# Substitutions in a minibinder against a Deinococcus VapC toxin

The starting design is a 63-residue helical minibinder. It lays its third helix across a mostly helical surface of the target, a VapC family toxin of a type II toxin-antitoxin system from Deinococcus.

Target sequence: MIVLDASALLTYFFGEPGADQVEKRLPGSVMHTVNYAEVLSKLAERGLAPKAAEHQLEQAGLSQVIRIDAGTSADALAVARLRPLTRAAGLSLGDRYCLALADRLGVAAATTDRSWGTLDLGIPVEVLR

Starting binder sequence: MSEKERKAEKLLEILEKQEKEFPDQLKELLEEVKEKRAKGEEIDPDSVNLEMMRRIFQFLMSQ

A model of the two together, with the target as the first chain:
């Protein structure tokens, strides 16, 4: 089991460099609801209404492959604690929710962003290229 | 009937329904899956599901 950030799933959908490595990790993976909102937001920017995008993802069977974690209030505290440790690498709020979830579940976080590979957080990170 | 076969049947139902809406994107994928099943070859439902989603969303993002 591995936790995906939004960049990983979007890299797969767009066919960008790293998409093949992401594909190998997708079955049985988990995504925080905040990162899922980022995915839906990207689709909305391209003109696909969020409810239609969510419906299409469900009709295509997203829940058969990826589990969306609803999150907990403890995630907000973990995200705040991560801010000073990730600021220099430029990680977003959503990136910190991904890391917080990985820490809570005791599994690695996966990303296509190479800057995560420089972090020493005590949370395992896989950079998928 | 095994759990793998039931998952494959559910995938085929989803793929057939989606192909009606996205024929250009999914016709070849659907035919490949049907051929493998007719030959008794195993399919990986997760891999097919992911490829279907990828093709649909690449098309939607190209609009």
């Amino acid at each position: 089991m591995i936790v995906l950030d939004a960049s990983a799933l979007l890299t797969y959908f767009f066919g960008e460099p790293g998409a093949d490595q992401v594909e190998k990790r997708l079955p049985g993976s988990v995504m925080h609801t905040v990162n899922y909102a980022e995915v839906l937001s990207k689709l909305a920017e391209r003109g696909l209404a969020p409810k239609a995008a969510e419906h299409q993802l469900e009709q295509a069977g997203l829940s058969q492959v990826i589990r969306i974690d609803a999150g907990t209030s403890a995630d907000a505290l973990a995200v705040a604690r991560l801010r000073p440790l990730t600021r220099a690498a430029g990680l977003s709020l959503g990136d910190r929710y991904c890391l917080a979830l990985a820490d809570r579940l005791g599994v690695a976080a996966a990303t296509t962003d190479r800057s995560w590979g420089t972090l020493d957080l005590g949370i395992p990170v896989e950079v998928l290229r | 009937m095994s759990e793998k076969e039931r998952k494959a049947e559910k995938l085929l139902e989803i793929l057939e329904k989606q192909e009606k809406e996205f024929p250009d994107q999914l016709k070849e994928l659907l035919e490949e899956v049907k051929e493998k099943r007719a030959k008794g070859e195993e399919i990986d439902p997760d891999s097919v599901n992911l490829e279907m989603m990828r093709r649909i969303f690449q098309f939607l993002m190209s609009q």

Along helix 3, the binder's Leu50, Met53 and Phe57 meet nonpolar target side chains, with Asp46 and Met61 at either end of the contact. Ile14 and Gln18 of helix 1 and Phe22 in a loop also reach the target.

All structures and changes in binding described here are computed, and none has been checked by measurement. Each step alters the incumbent, the best design so far. Target residues are labelled as such; all others are the binder's.

## Helix 3 and the helix 1 flank

Step 1. Lys10 in helix 1 grazes target Gln64, and Gln58 in helix 3 hydrogen-bonds to the backbone of target Phe13. Does glutamine in place of Lys10, with isoleucine in place of Gln58, improve binding?

Prediction: No, it binds worse. The variant cannot be placed reliably on the target. Isoleucine has no side-chain group for hydrogen bonding, a plausible cause, though either substitution could contribute.

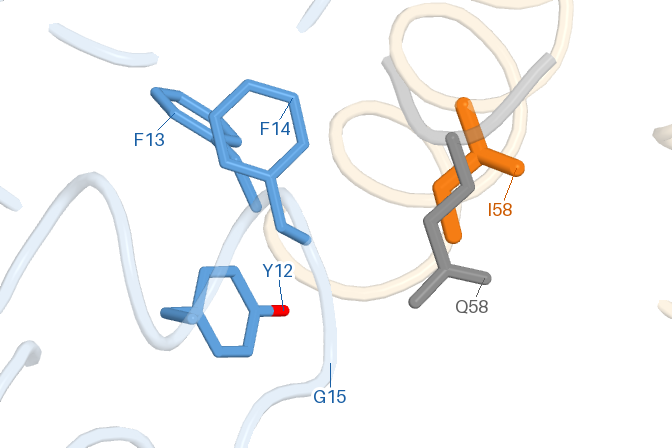
Isoleucine (orange) in place of Gln58 (gray), with target Tyr12, Phe13, Phe14 and Gly15 (blue). Only one of the repeated predictions is pictured each time, with dashes for its possible hydrogen bonds; the description keeps to bonds found in a majority of the models.

Step 2. Leu50 makes a backbone hydrogen bond to target Tyr12 and nestles among target Tyr12, Leu26, Pro27 and Val65. Its neighbor Glu51 only brushes that tyrosine. Does valine in place of Leu50, with glutamine in place of Glu51, strengthen, weaken or preserve binding?

Prediction: It preserves binding, by this estimate, so the incumbent stays. Val50 keeps leucine's partners and adds target Glu23, while Gln51 remains marginal. Arg54 gains salt bridges to target Asp20 and Glu23, and Gln58 a hydrogen bond to the backbone of target Tyr12, but Ile14 and Asn49 lose packing. Gains and losses may cancel.

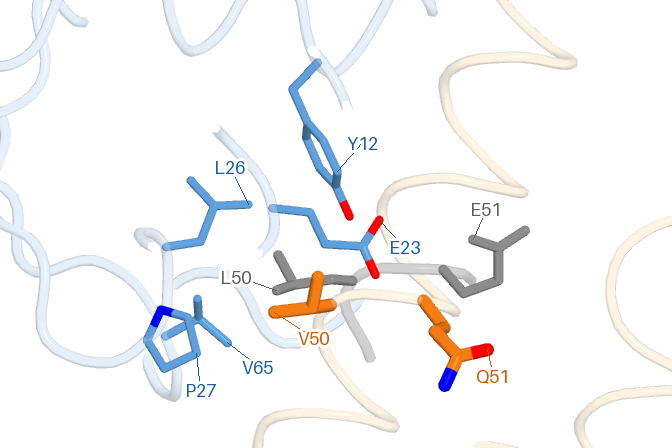
Valine in place of Leu50 and glutamine in place of Glu51, with target Tyr12, Glu23, Leu26, Pro27 and Val65.

Step 3. Ile14 rests on target Ala60, and Phe22 on target Gln56. Would binding be better or worse with leucine in place of Ile14 and serine in place of Phe22?

Prediction: Neither; it should be similar, and the pair is not kept. Leu14 skims target Gln59 and Gly61, and Ser22 has no lasting contact, while Met53, Arg54 and Ile56 gain packing. Either these flanking contacts matter little or helix 3 compensates.

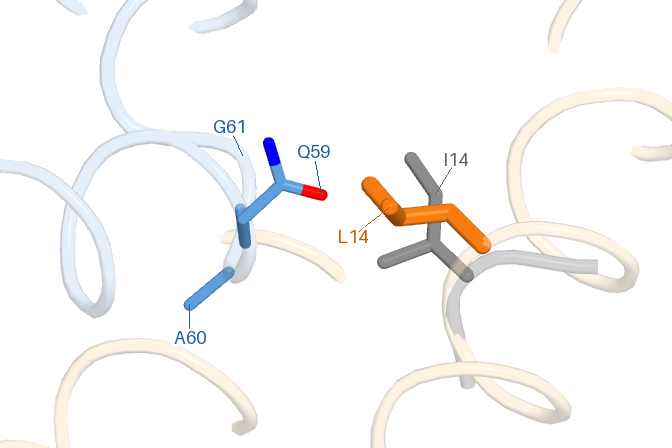
Leucine in place of Ile14, with target Gln59, Ala60 and Gly61.

## The middle of helix 3

Step 4. Met53 lies against target Ala60 and Leu62, and Arg54 against target Tyr12. What happens with isoleucine in place of Met53 and valine in place of Arg54?

Prediction: Binding probably deteriorates sharply. No dependable bound arrangement emerges. Two long, flexible side chains give way to shorter ones branched at the beta carbon, which may cost both reach and helix stability.

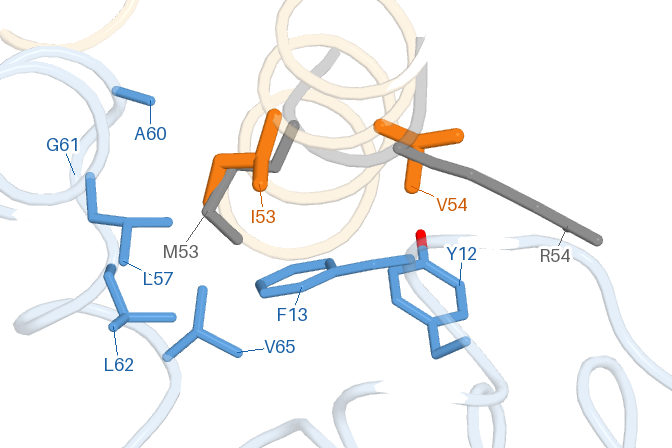
Isoleucine in place of Met53 and valine in place of Arg54, with target Tyr12, Phe13, Ala60 and Leu62.

Step 5. Glu21 in helix 1 scarcely reaches target Gln56, against which Ile56 packs. With aspartate in place of Glu21 and glutamate in place of Ile56, is the binder worse than the incumbent?

Prediction: Yes, it binds far worse. Its position on the target is uncertain. Putting a charge where a nonpolar side chain packed may be costly, but the two substitutions cannot be separated.

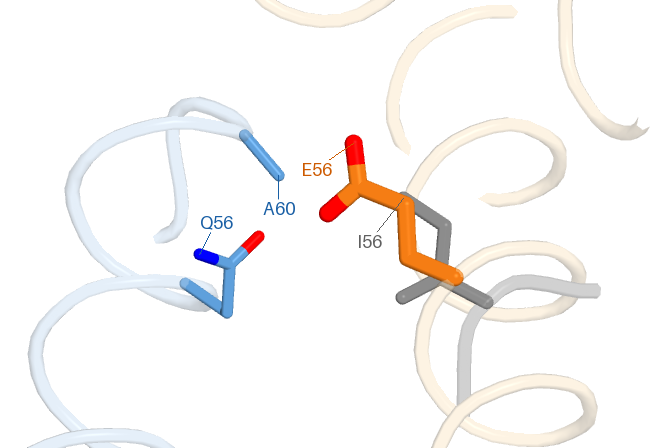
Glutamate in place of Ile56, with target Gln56 and Ala60.

Step 6. Phe57 sits among target Phe13, Leu43, Gln56 and Leu57. Does methionine in place of Phe57 make the binder bind better?

Prediction: Yes, binding goes up greatly, and this variant becomes the incumbent. Met57 touches target Phe13, Leu48 and Leu57. Met53 now reaches target Leu57 too, although Ile14 leaves target Ala60. This substitution stands alone and earns the credit: a flexible nonpolar chain probably fits this hydrophobic patch more easily than a rigid ring.

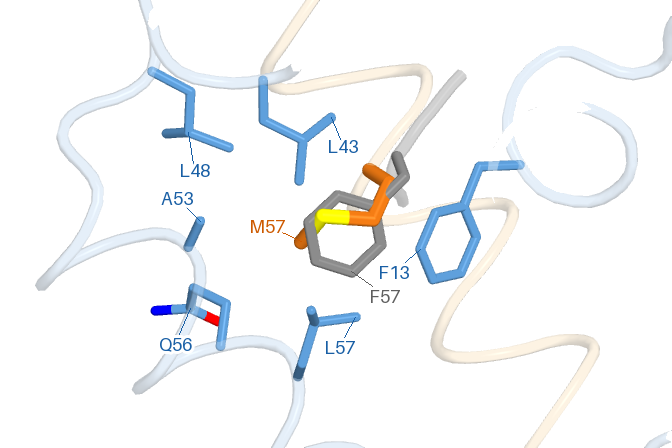
Methionine in place of Phe57, with target Phe13, Leu43, Leu48 and Leu57.

## Helix 3 from end to end

Step 7. Asp46, early in helix 3, leans on target Pro27. Does glutamate in place of Asp46 strengthen, weaken or preserve binding?

Prediction: It weakens binding greatly, by this estimate. Glu46 still meets target Pro27, Ile14 regains target Ala60, and Met61 adds target Phe14. The charge is unchanged, and the contacts do not explain the loss.

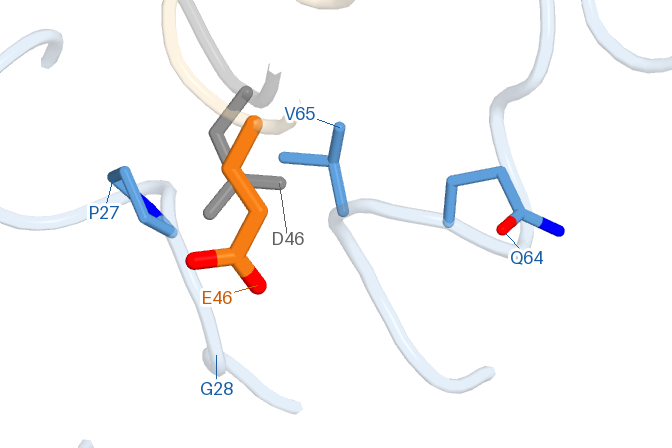
Glutamate in place of Asp46, with target Pro27, Gly28, Gln64 and Val65.

Step 8. Leu50 occupies the patch around target Tyr12, while Met57 touches target Phe13, Leu48 and Leu57. Would binding be better or worse with valine in place of Leu50 and arginine in place of Met57?

Prediction: Much worse, apparently. No trustworthy placement is found. Since valine was tolerated in step 2, suspicion falls on arginine, whose charge would be expensive to bury among nonpolar residues.

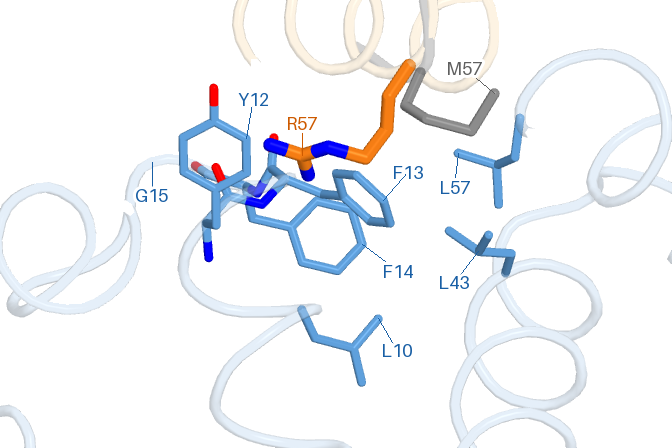
Arginine in place of Met57, overlaid on the earlier design's pose, with target Phe13, Phe14, Leu43 and Leu57.

Step 9. Asn49 contacts target Val65, and Met61, late in helix 3, contacts target Arg46 and Leu48. What happens with threonine in place of Asn49 and leucine in place of Met61?

Prediction: Binding probably improves, and both substitutions join Met57 in the incumbent. Thr49 adds target Gly61, and Leu61 adds target Phe14 and Leu43. Ile14 recovers target Ala60, while Met53 loses target Ala60 and Val65. Leucine's broader nonpolar packing is a likely benefit, though threonine may share the credit.

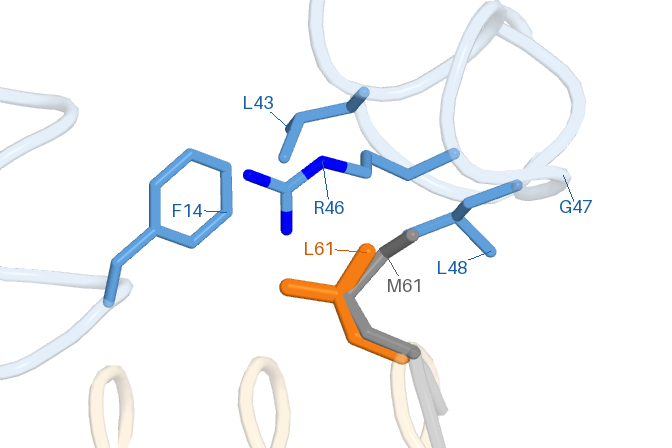
Leucine in place of Met61, with target Phe14, Leu43, Arg46 and Leu48.

Step 10. Asp46 still rests on target Pro27, and Gln58 bonds to the backbone of target Phe13. With glutamate in place of both Asp46 and Gln58, is the binder worse than the incumbent?

Prediction: Yes, it binds far worse. Glu46 touches target Pro27 and Val65, but Glu58 holds no steady contact. Unlike glutamine, charged glutamate cannot donate a hydrogen bond to a backbone carbonyl. That may add to the damage, though Glu46 alone was enough for a large loss in step 7.

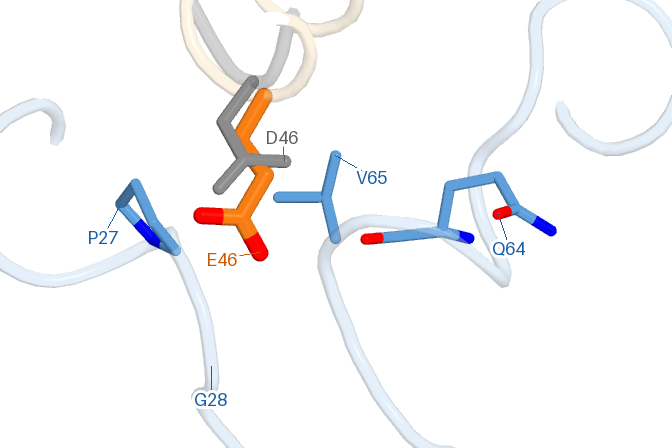
Glutamate in place of Asp46, beside target Pro27, Gly28, Gln64 and Val65.

Step 11. The loop's Phe22 meets target Gln56, and Leu61 meets target Phe14, Leu43, Arg46 and Leu48. Does leucine in place of Phe22, with valine in place of Leu61, improve binding?

Prediction: No, it binds worse. Leu22 has no lasting contact, Val61 misses target Leu43, and Gln18 leaves target Gln59, although Asp46 and Arg54 gain packing. Losing Phe22 was tolerated in step 3, so valine's shorter reach is the likelier cause.

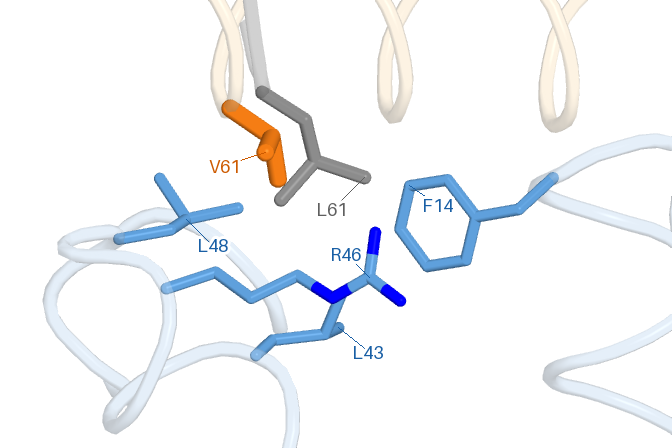
Valine in place of Leu61, with target Phe14, Leu43, Arg46 and Leu48.

## Around the target's aromatic residues

Step 12. Gln18 lies on target Gln59, and Met53 on target Leu57 and Leu62. Does isoleucine in place of both Gln18 and Met53 strengthen, weaken or preserve binding?

Prediction: It weakens binding, by this estimate. Ile18 adds target Ala60. Ile53 trades target Leu57 for target Phe13 and Ala60, and Gln58 loses its hydrogen bond. Together with step 4, this suggests that beta branching fits poorly at position 53, though neither step isolates it.

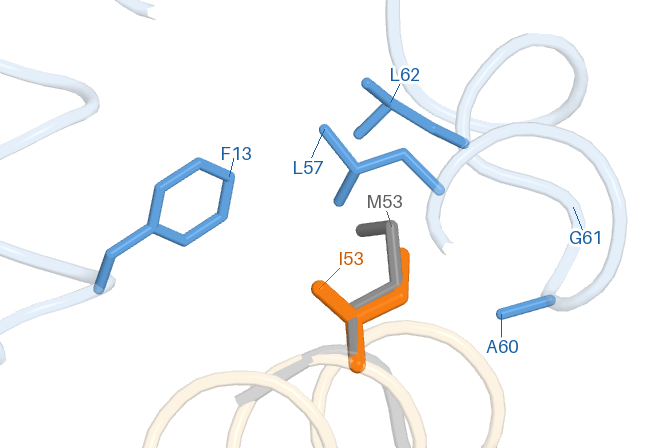
Isoleucine in place of Met53, with target Phe13, Leu57, Ala60 and Leu62.

Step 13. Lys10 grazes target Gln64, and Arg54 lies against target Tyr12. Would binding be better or worse with tyrosine in place of Lys10 and serine in place of Arg54?

Prediction: Worse, apparently. Both new residues keep the old partners and Met53 gains target Ala60, but Gln58 again loses its bond to target Phe13. Arginine's long side chain may help seat the helix for that bond.

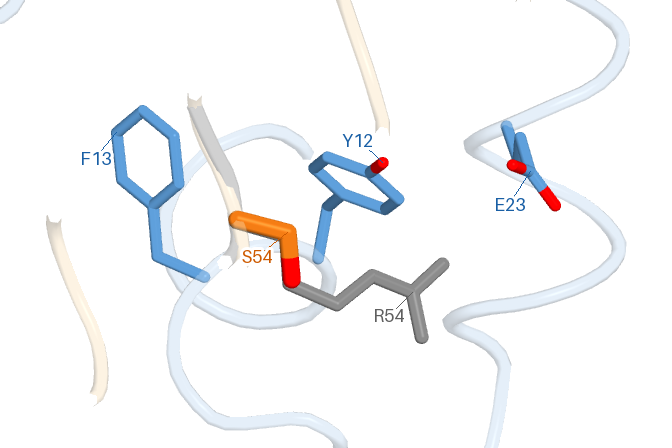
Serine in place of Arg54, with target Tyr12, Phe13 and Glu23.

Step 14. Leu50 sits among target Tyr12, Leu26, Pro27 and Val65, and Leu61 among target Phe14, Leu43, Arg46 and Leu48. What happens with glutamine in place of Leu50 and phenylalanine in place of Leu61?

Prediction: Binding probably deteriorates severely. Gln50 gains a hydrogen bond to the backbone of target Glu23 but stops packing against target Tyr12. Phe61 loses both target leucines, and Met57 loses target Leu48. A polar group in a nonpolar patch and an oversized ring could each be responsible.

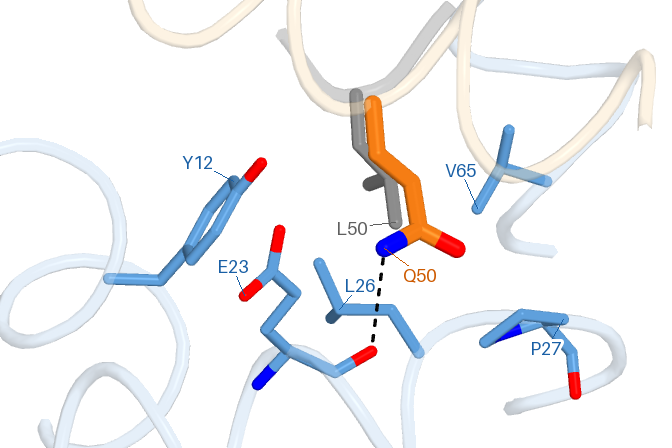
Glutamine in place of Leu50, with target Tyr12, Glu23, Leu26, Pro27 and Val65.

Step 15. Leu50 holds the same patch, and Glu51 lies near the like charge of target Glu23. With valine in place of Leu50 and isoleucine in place of Glu51, is the binder worse than the incumbent?

Prediction: No, it binds better, and both substitutions are kept. Val50 adds target Glu23, which Ile51 only brushes. Arg54 bonds to the backbone of target Tyr12 and Asp46 reaches target Val65, while Met57 loses target Leu48 and Leu61 loses target Arg46. Relief of charge repulsion may help. However, step 2 also removed that charge without benefit, so isoleucine itself or the intervening substitutions may matter.

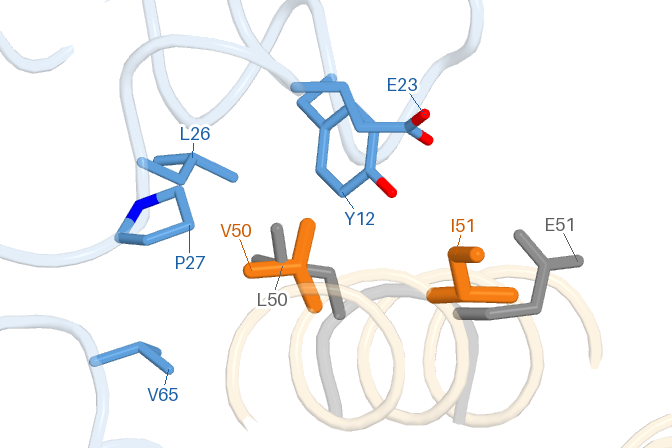
Valine in place of Leu50 and isoleucine in place of Glu51, with target Tyr12, Glu23, Leu26, Pro27 and Val65.

Step 16. Leu61 now touches target Phe14, Leu43 and Leu48. Does tyrosine in place of Leu61 improve binding?

Prediction: No, it binds far worse. Tyr61 keeps target Phe14 and hydrogen-bonds to target Arg46 but loses both target leucines, and Val50 leaves target Glu23. The new bond seemingly cannot repay the lost nonpolar packing.

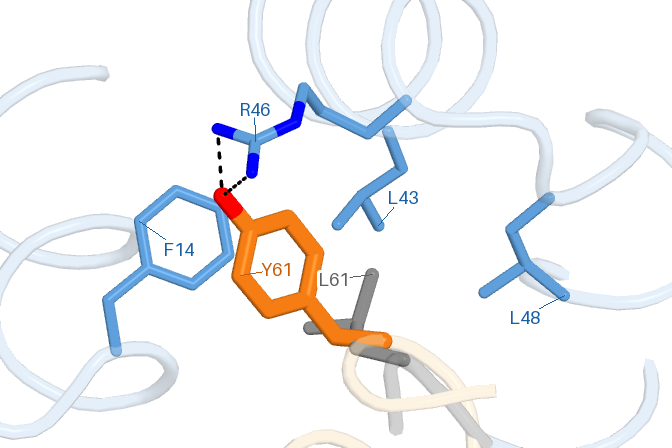
Tyrosine in place of Leu61, with target Phe14, Leu43, Arg46 and Leu48.

## The whole interface

The best design comes from step 15. It carries Thr49, Val50, Ile51, Met57 and Leu61, and is predicted to bind far better than the start, with a confidently modelled interface.

Final binder sequence: MSEKERKAEKLLEILEKQEKEFPDQLKELLEEVKEKRAKGEEIDPDSVTVIMMRRIMQFLLSQ

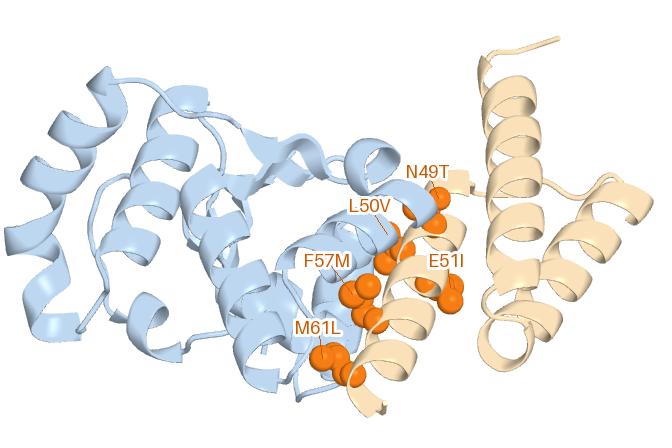
The final complex, with the target pale blue, the binder pale orange and side chains that differ from the start as orange spheres.

The predictions favor an interface carried by nonpolar side chains on helix 3. The clearest preference is for flexible methionine at 57, against target Phe13 and Leu57. Position 61 does best with leucine, the only residue tried there that reaches target Leu43. Paired substitutions point, less firmly, to valine or leucine at 50, methionine at 53, arginine at 54 and a glutamine at 58 that bonds to the target backbone. Threonine at 49 and isoleucine at 51 accompany gains, while flanking positions 14 and 22 appear more forgiving.

The predictions disfavor aromatic rings at 57 and 61 and glutamate at 46, and probably also charge at 56 or 57, a polar side chain at 50, and beta branching at 53 or 61. On this surface, an added hydrogen bond is not expected to make up for a poorer hydrophobic fit.